Interviewer: The target is an alpha/beta fold hydrolase from Alphaproteobacteria: MGAATLSGTARGEVASSTLVSRVFSSPRHTTHYLESGPVGGPLIIFLHGFPSLSLIWRAQMDAFAADGWHCIAPDMRGYGGSSAPSNKDAYAMKEIVADMVELHDHLGGKPAIWVGHDWGSIVTGAVAT

The starting minibinder is: QHHFFDFGGEKLSPEDMRKIFRVIARILRKIREQYLGSDRRNIIVNIEFKGDKVILTVIINKDGKEETRRLEYTIKELFELAKQL

Computed backbone of the complex, before any changes:
Amino acid sequence: MGAATLSGTARGEVASSTLVSRVFSSPRHTTHYLESGPVGGPLIIFLHGFPSLSLIWRAQMDAFAADGWHCIAPDMRGYGGSSAPSNKDAYAMKEIVADMVELHDHLGGKPAIWVGHDWGSIVTGAVAT
Amino acid sequence: QHHFFDFGGEKLSPEDMRKIFRVIARILRKIREQYLGSDRRNIIVNIEFKGDKVILTVIINKDGKEETRRLEYTIKELFELAKQL
């Protein structure tokens, strides 16, 4: 996707393109997520609230990645590049939690810090074992 | 475009915000170290910006027991902590 450009290559100073778009698909759901930081770092997952997108976490992800964290910010079900079924029952809390459990398993299932604002904190509470 | 974030009258540049989040990252790293173990343990953090304060509500499930910690900082306090890192 083309960058919105200021004159010159203003975005070029972010040498690392610190956020990378990824897609993970399971038989039940596709999750688009942003990733930054070293893969071997401690895992931190940022869950956006409603209405929102994973991109709101850019500043936090940049700062945590610079401190060596492995940062993940998914688009929640119904948002951005993730699956968006039209059936209201598909948005039950259990389905949203299952999406995040599948993503966590995909990432290796190692202990993670789950971060949320408002609605995101409700989902993070449900994901904890 | 505008280069400031407004938190209850505190206007922070993108560089200021980076410093704040780096301090928060270090706080969370220390918390993670306290609870890193053999279990499939996740740590849940709600970060709330409220006025000039940042509230971290940390929920830890350890050995089947839930522990909650509430850490509250003003933006000013976070800047002071940043000087120590």

Designer: All structures and binding changes here are computed predictions, unconfirmed by measurement.

Interviewer: The first step mutates the binder's arginine 18 to tyrosine and isoleucine 47 to asparagine. Is the predicted complex more or less stable?

Designer: More stable, so this becomes the baseline. On the binder's first helix, Arg18 only grazes the target's Ala63, whereas Tyr18 rests against Asp62 and Ala63. Neighboring Phe21 also gains the target's Ala59. On the binder's third strand, Asn47 largely gives up Ile47's contact with Val115 and its backbone hydrogen bond to Gly116. The helix may outweigh that loss, but neither mutation is isolated.

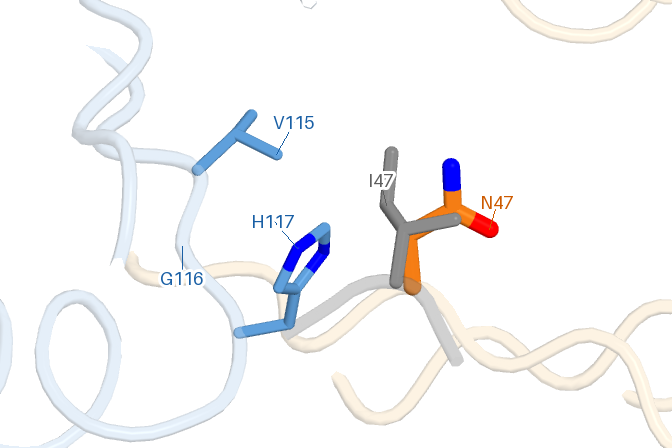
Isoleucine 47 to asparagine, with the old side chain gray, the new one orange, and the target's Val115, Gly116 and His117 blue. Here and below, any dashes link polar atoms that lie close in one sampled model; some don't hold up in repeat predictions, and the text doesn't count them.

Interviewer: Does arginine 29 to asparagine, on that helix, hurt predicted binding?

Designer: No, it is essentially unchanged, and the baseline stays. Asn29 keeps the contact with the target's Trp69 but loses the hydrogen bond to Asp67's backbone, which therefore seems dispensable.

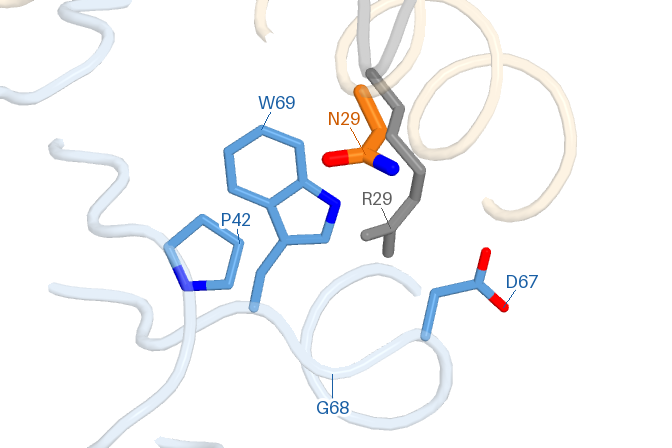
Arginine 29 to asparagine, near the target's Asp67 and Trp69.

Interviewer: Is arginine 29 to glutamate an upgrade or a downgrade?

Designer: A predicted downgrade, so Arg29 stays. Glu29 loses the same hydrogen bond and most of the contact with the target's Trp69. Since neutral asparagine is tolerated, I suspect the negative charge is repelled by Asp67.

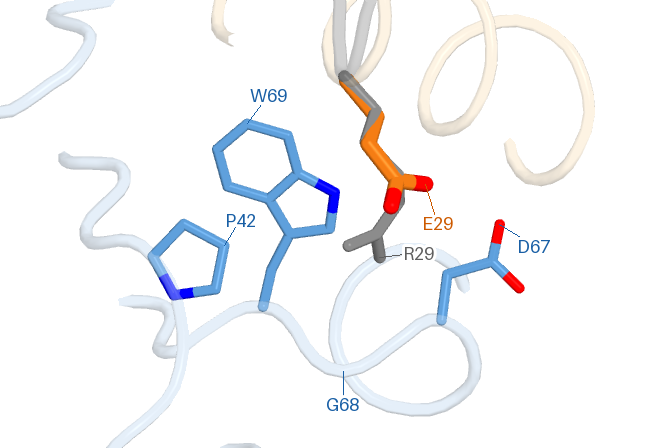
Arginine 29 to glutamate, beside the target's Asp67 and Trp69.

Interviewer: How does pairing isoleucine 43 to aspartate with isoleucine 44 to tyrosine compare with the baseline?

Designer: It probably underperforms, and is dropped. Both sit on the third strand. Asp43 retains the backbone hydrogen bonds to the target's Ala112 and Trp114, but puts a charge against hydrophobic Ile113. Tyr44 keeps Thr124 and leaves Ala128, reaching Gly120 and hydrogen bonding to the backbone of Gly116 and His117. Burying the aspartate may cost more than those bonds repay, though either mutation could be responsible.

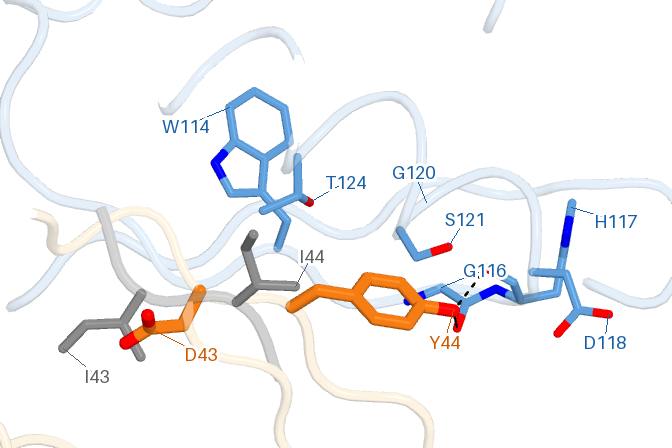
Isoleucine 43 to aspartate and isoleucine 44 to tyrosine, with target residues including Trp114, Gly116, His117 and Thr124.

Interviewer: Would arginine 22 to tryptophan plus arginine 32 to histidine leave binding unaffected?

Designer: No, predicted binding drops, so both helix arginines stay. Arg22 lies against the target's Ala63 and Ala66 and forms a salt bridge with Asp67, while Trp22 hardly reaches them. His32 keeps Pro42 and Trp69 and adds Pro111 and Ile113. The binder shifts, its Arg40 gaining a salt bridge to the target's Asp105 and its Ile43 losing the backbone bond to Ala112. Disturbed strand pairing may matter, but I can't single out either mutation.

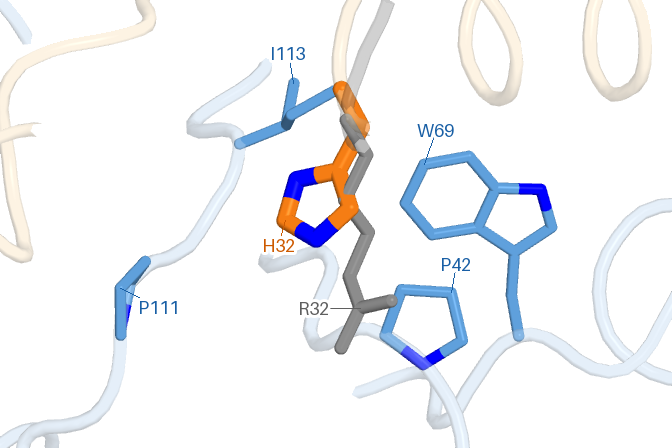
Arginine 32 to histidine, among the target's Pro42, Trp69, Pro111 and Ile113.

Interviewer: Is alanine 25 to leucine worth synthesizing for tighter binding?

Designer: No, it is predicted to bind far worse, and is discarded. Ala25 tucks the helix against the target's Phe64 and Asp67, with a backbone hydrogen bond to Trp69. With leucine, no reliable bound arrangement emerges. There is probably no room for the larger side chain.

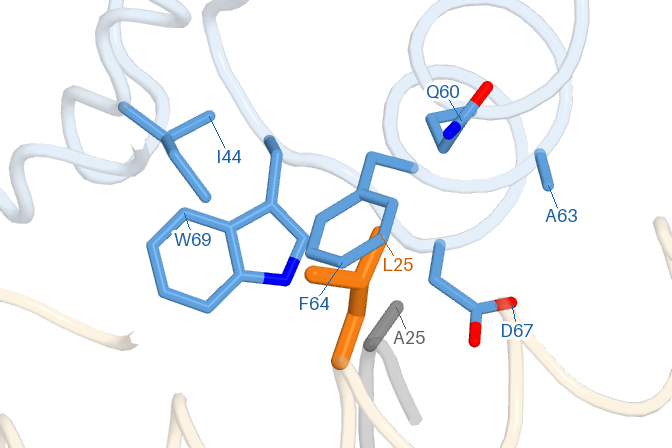
Alanine 25 to leucine, overlaid on the earlier pose near the target's Phe64, Asp67 and Trp69.

Interviewer: With valine 45 to tryptophan, would the complex be more or less stable?

Designer: Less stable in the prediction, so Val45 stays. Its backbone pairs with the target's Trp114 and Gly116. Trp45 reaches the target's Ile44, Phe64 and Val115, but the binder moves and the Gly116 bond disappears. The bulky ring seems to pry the strands apart.

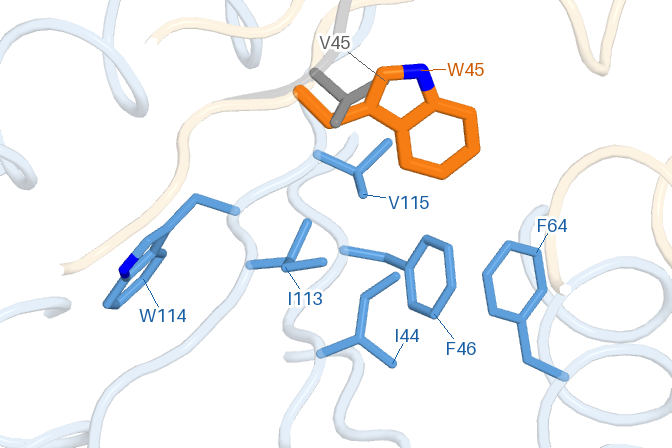
Valine 45 to tryptophan, near the target's Ile44, Phe64, Trp114 and Val115.

Interviewer: Does asparagine 47 to tryptophan hurt binding?

Designer: No, it is predicted to help, and joins the baseline. Asn47 only brushes the target's Val115 and Gly116, while Trp47 settles against Phe46, Gln60, Phe64 and Val115. This part of the strand apparently faces a roomy, mostly hydrophobic surface that a large ring can cover.

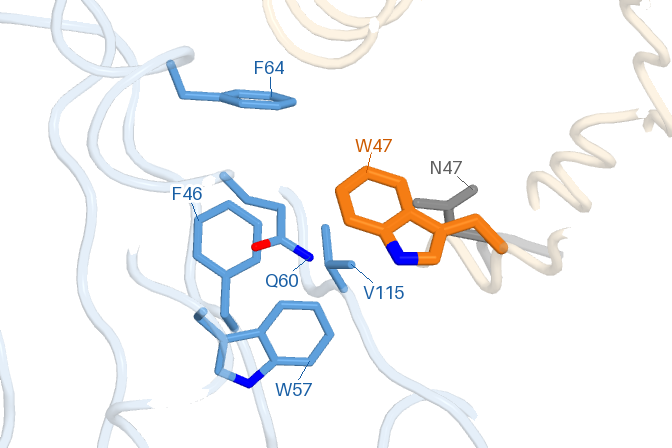
Asparagine 47 to tryptophan, with the target's Phe46, Trp57, Gln60, Phe64 and Val115.

Interviewer: Is arginine 22 to phenylalanine an upgrade or a downgrade?

Designer: Neither; it is a predicted sideways move, so Arg22 stays. The side chain trades the target's Ala63 for Asp67 and keeps Ala66. Elsewhere, the binder's Asn42 gains a hydrogen bond to Ala112's backbone and Trp47 loses Phe46. These changes may simply balance.

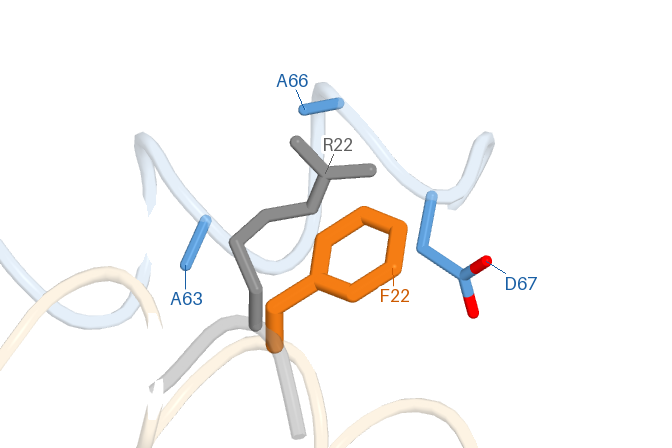
Arginine 22 to phenylalanine, beside the target's Ala63, Ala66 and Asp67.

Interviewer: How do leucine 28 to glutamate and isoleucine 44 to lysine fare together?

Designer: They probably underperform the baseline by a wide margin, and neither is kept. The helix's Leu28 lies against the target's Phe64 and Trp69, and the strand's Ile44 against Gly120 and Thr124. The variant has no convincing binding position. Charges on these largely nonpolar contacts are a plausible cause, but their shares can't be separated.

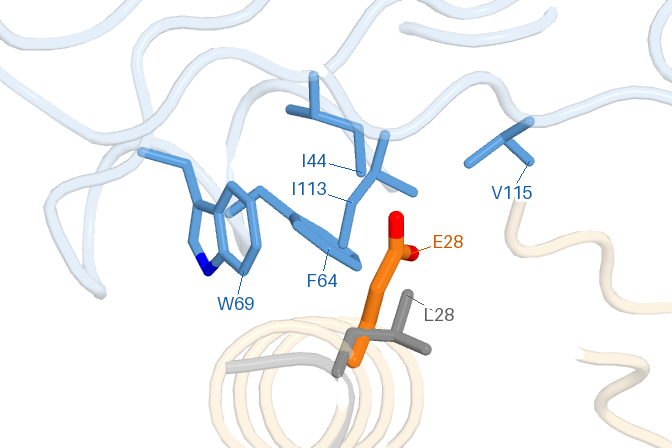
Leucine 28 to glutamate, overlaid on the earlier pose near the target's Phe64, Trp69 and Ile113.

Interviewer: Would phenylalanine 49 to tyrosine leave binding unaffected?

Designer: No, predicted binding rises, making this the baseline. Phe49, further along the strand, has no consistent target contact, whereas Tyr49 hydrogen bonds to the target's Gln60. The binder's Val45 also gains Val115, while Arg26 loses its packing against Asp67 and Trp47 loses Phe46. The added hydroxyl probably explains the gain.

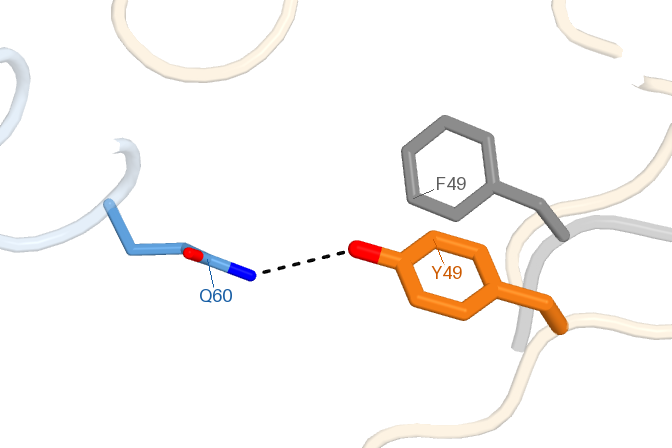
Phenylalanine 49 to tyrosine, with the target's Gln60.

Interviewer: Is proline 14 to glutamate with asparagine 46 to lysine worth synthesizing?

Designer: Probably not; predicted binding looks unchanged, and the baseline stays. Helix position 14 makes no lasting contact with either residue, and on the strand Lys46 meets the target's Ser121 as Asn46 does. The binder's Arg40 and Val45 lose contact with Gly109 and Val115, respectively, at no apparent net cost.

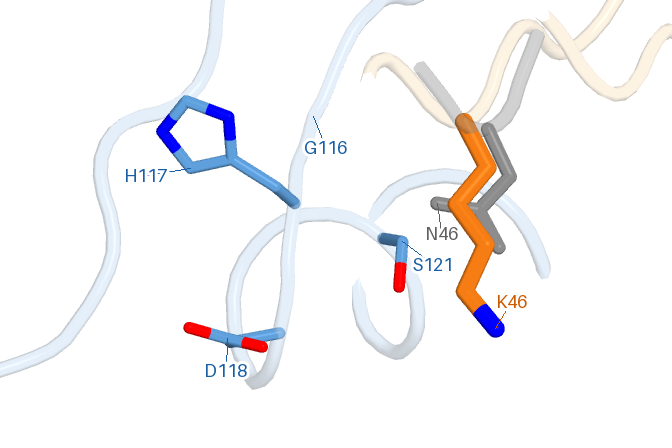
Asparagine 46 to lysine, near the target's Asp118 and Ser121.

Interviewer: Would arginine 22 to valine make the complex more or less stable?

Designer: About equally stable, by prediction, so it isn't adopted. Val22 keeps the target's Ala63 but gives up Ala66 and the Asp67 salt bridge. The binder shifts, and its Arg40 leaves Gly109. As phenylalanine is also tolerated, this position seems not to need a charge.

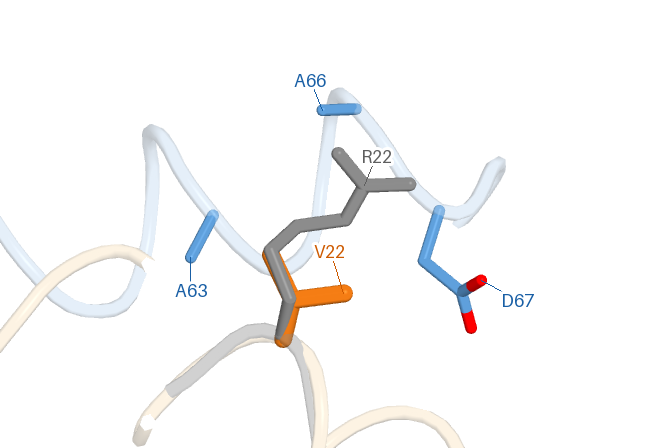
Arginine 22 to valine, beside the target's Ala63, Ala66 and Asp67.

Interviewer: Does taking tryptophan 47 back to asparagine hurt binding?

Designer: Yes, it hurts predicted binding, so Trp47 stays. Asparagine loses the packing against the target's Gln60, Phe64 and Val115, along with the backbone bond to Gly116. The binder shifts, and its Val45 and Arg40 lose contacts too. This suggests the ring helps seat the strand, and that the first step gained despite Asn47.

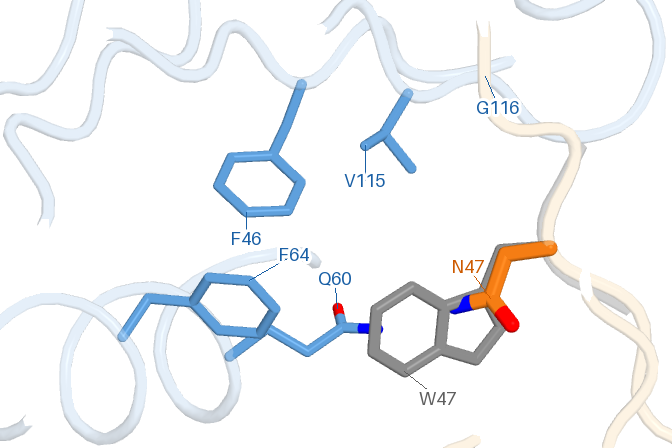
Tryptophan 47 to asparagine, with the target's Phe46, Gln60, Phe64, Val115 and Gly116.

Interviewer: Is phenylalanine 4 to tyrosine with isoleucine 44 to valine an upgrade or a downgrade?

Designer: Neither, in the prediction, and the baseline holds. Loop position 4 has no persistent target contact either way. The shorter Val44 keeps the target's Thr124 but loses Ala128, while the binder's Ile43 and Arg40 lose Ile113 and Gly109. A smaller hydrophobic side chain appears adequate at 44.

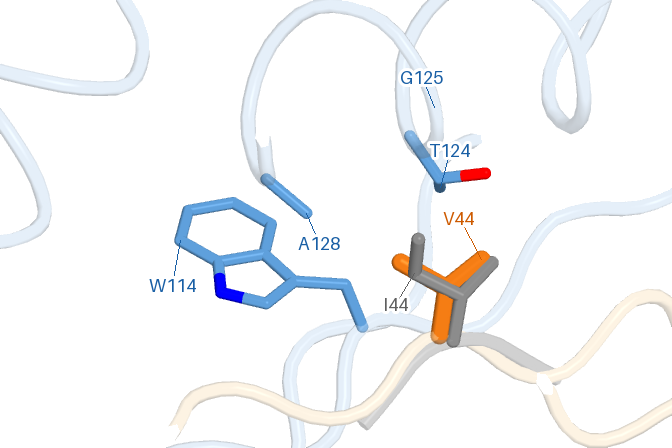
Isoleucine 44 to valine, near the target's Trp114, Thr124, Gly125 and Ala128.

Interviewer: How does arginine 26 to lysine compare with the baseline?

Designer: It probably matches it, so Arg26 stays. Lys26 preserves the helix's salt bridge to the target's Asp67 and also packs against it, so either positive side chain seems to serve. The binder's Arg41 gains a backbone bond to Ala112, while Arg40 loses Gly109.

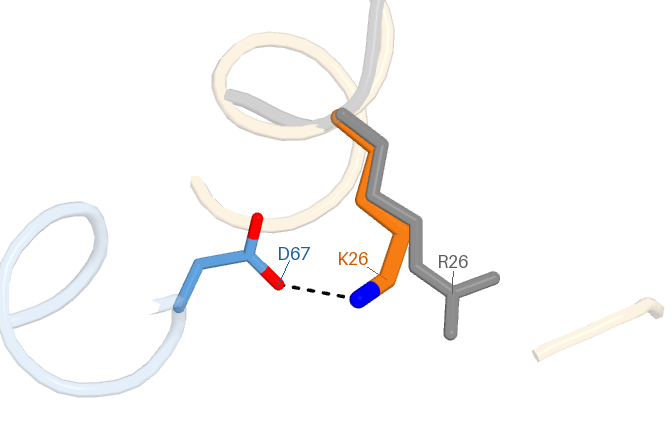
Arginine 26 to lysine, with the target's Asp67.

Interviewer: Which design comes out best overall?

Designer: The one carrying Tyr18, Trp47 and Tyr49, predicted to bind far better than the start, with a confidently modelled interface: QHHFFDFGGEKLSPEDMYKIFRVIARILRKIREQYLGSDRRNIIVNWEYKGDKVILTVIINKDGKEETRRLEYTIKELFELAKQL

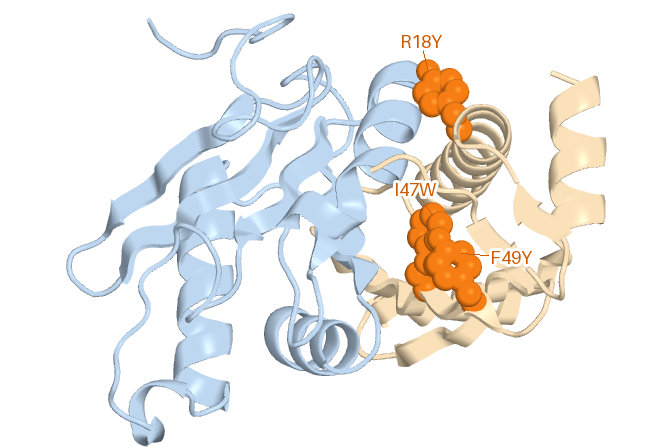
The final complex, with the target pale blue, the binder pale orange, and side chains differing from the start as orange spheres.

Interviewer: What does this target want from a binder?

Designer: The predictions favor a strand whose positions 43, 45 and 47 pair with the target's backbone at Ala112, Trp114 and Gly116, beside a helix covering Ala63, Phe64, Asp67 and Trp69.

On the strand, they favor compact valine at 45, a large aromatic at 47, and tyrosine at 49 to hydrogen bond with the target's Gln60. On the helix, they favor tiny alanine at 25. Tyr18 and hydrophobic residues at 28, 43 and 44 also look useful, though that evidence comes from paired mutations. Positive side chains suit the area around the target's Asp67, but neutral ones can substitute at binder position 22 or 29.

They argue against bulk at 25 or 45, negative charge at 29 and, less certainly, charges at 28, 43 or 44. Extra contacts appear to help little if they disrupt the strand pairing.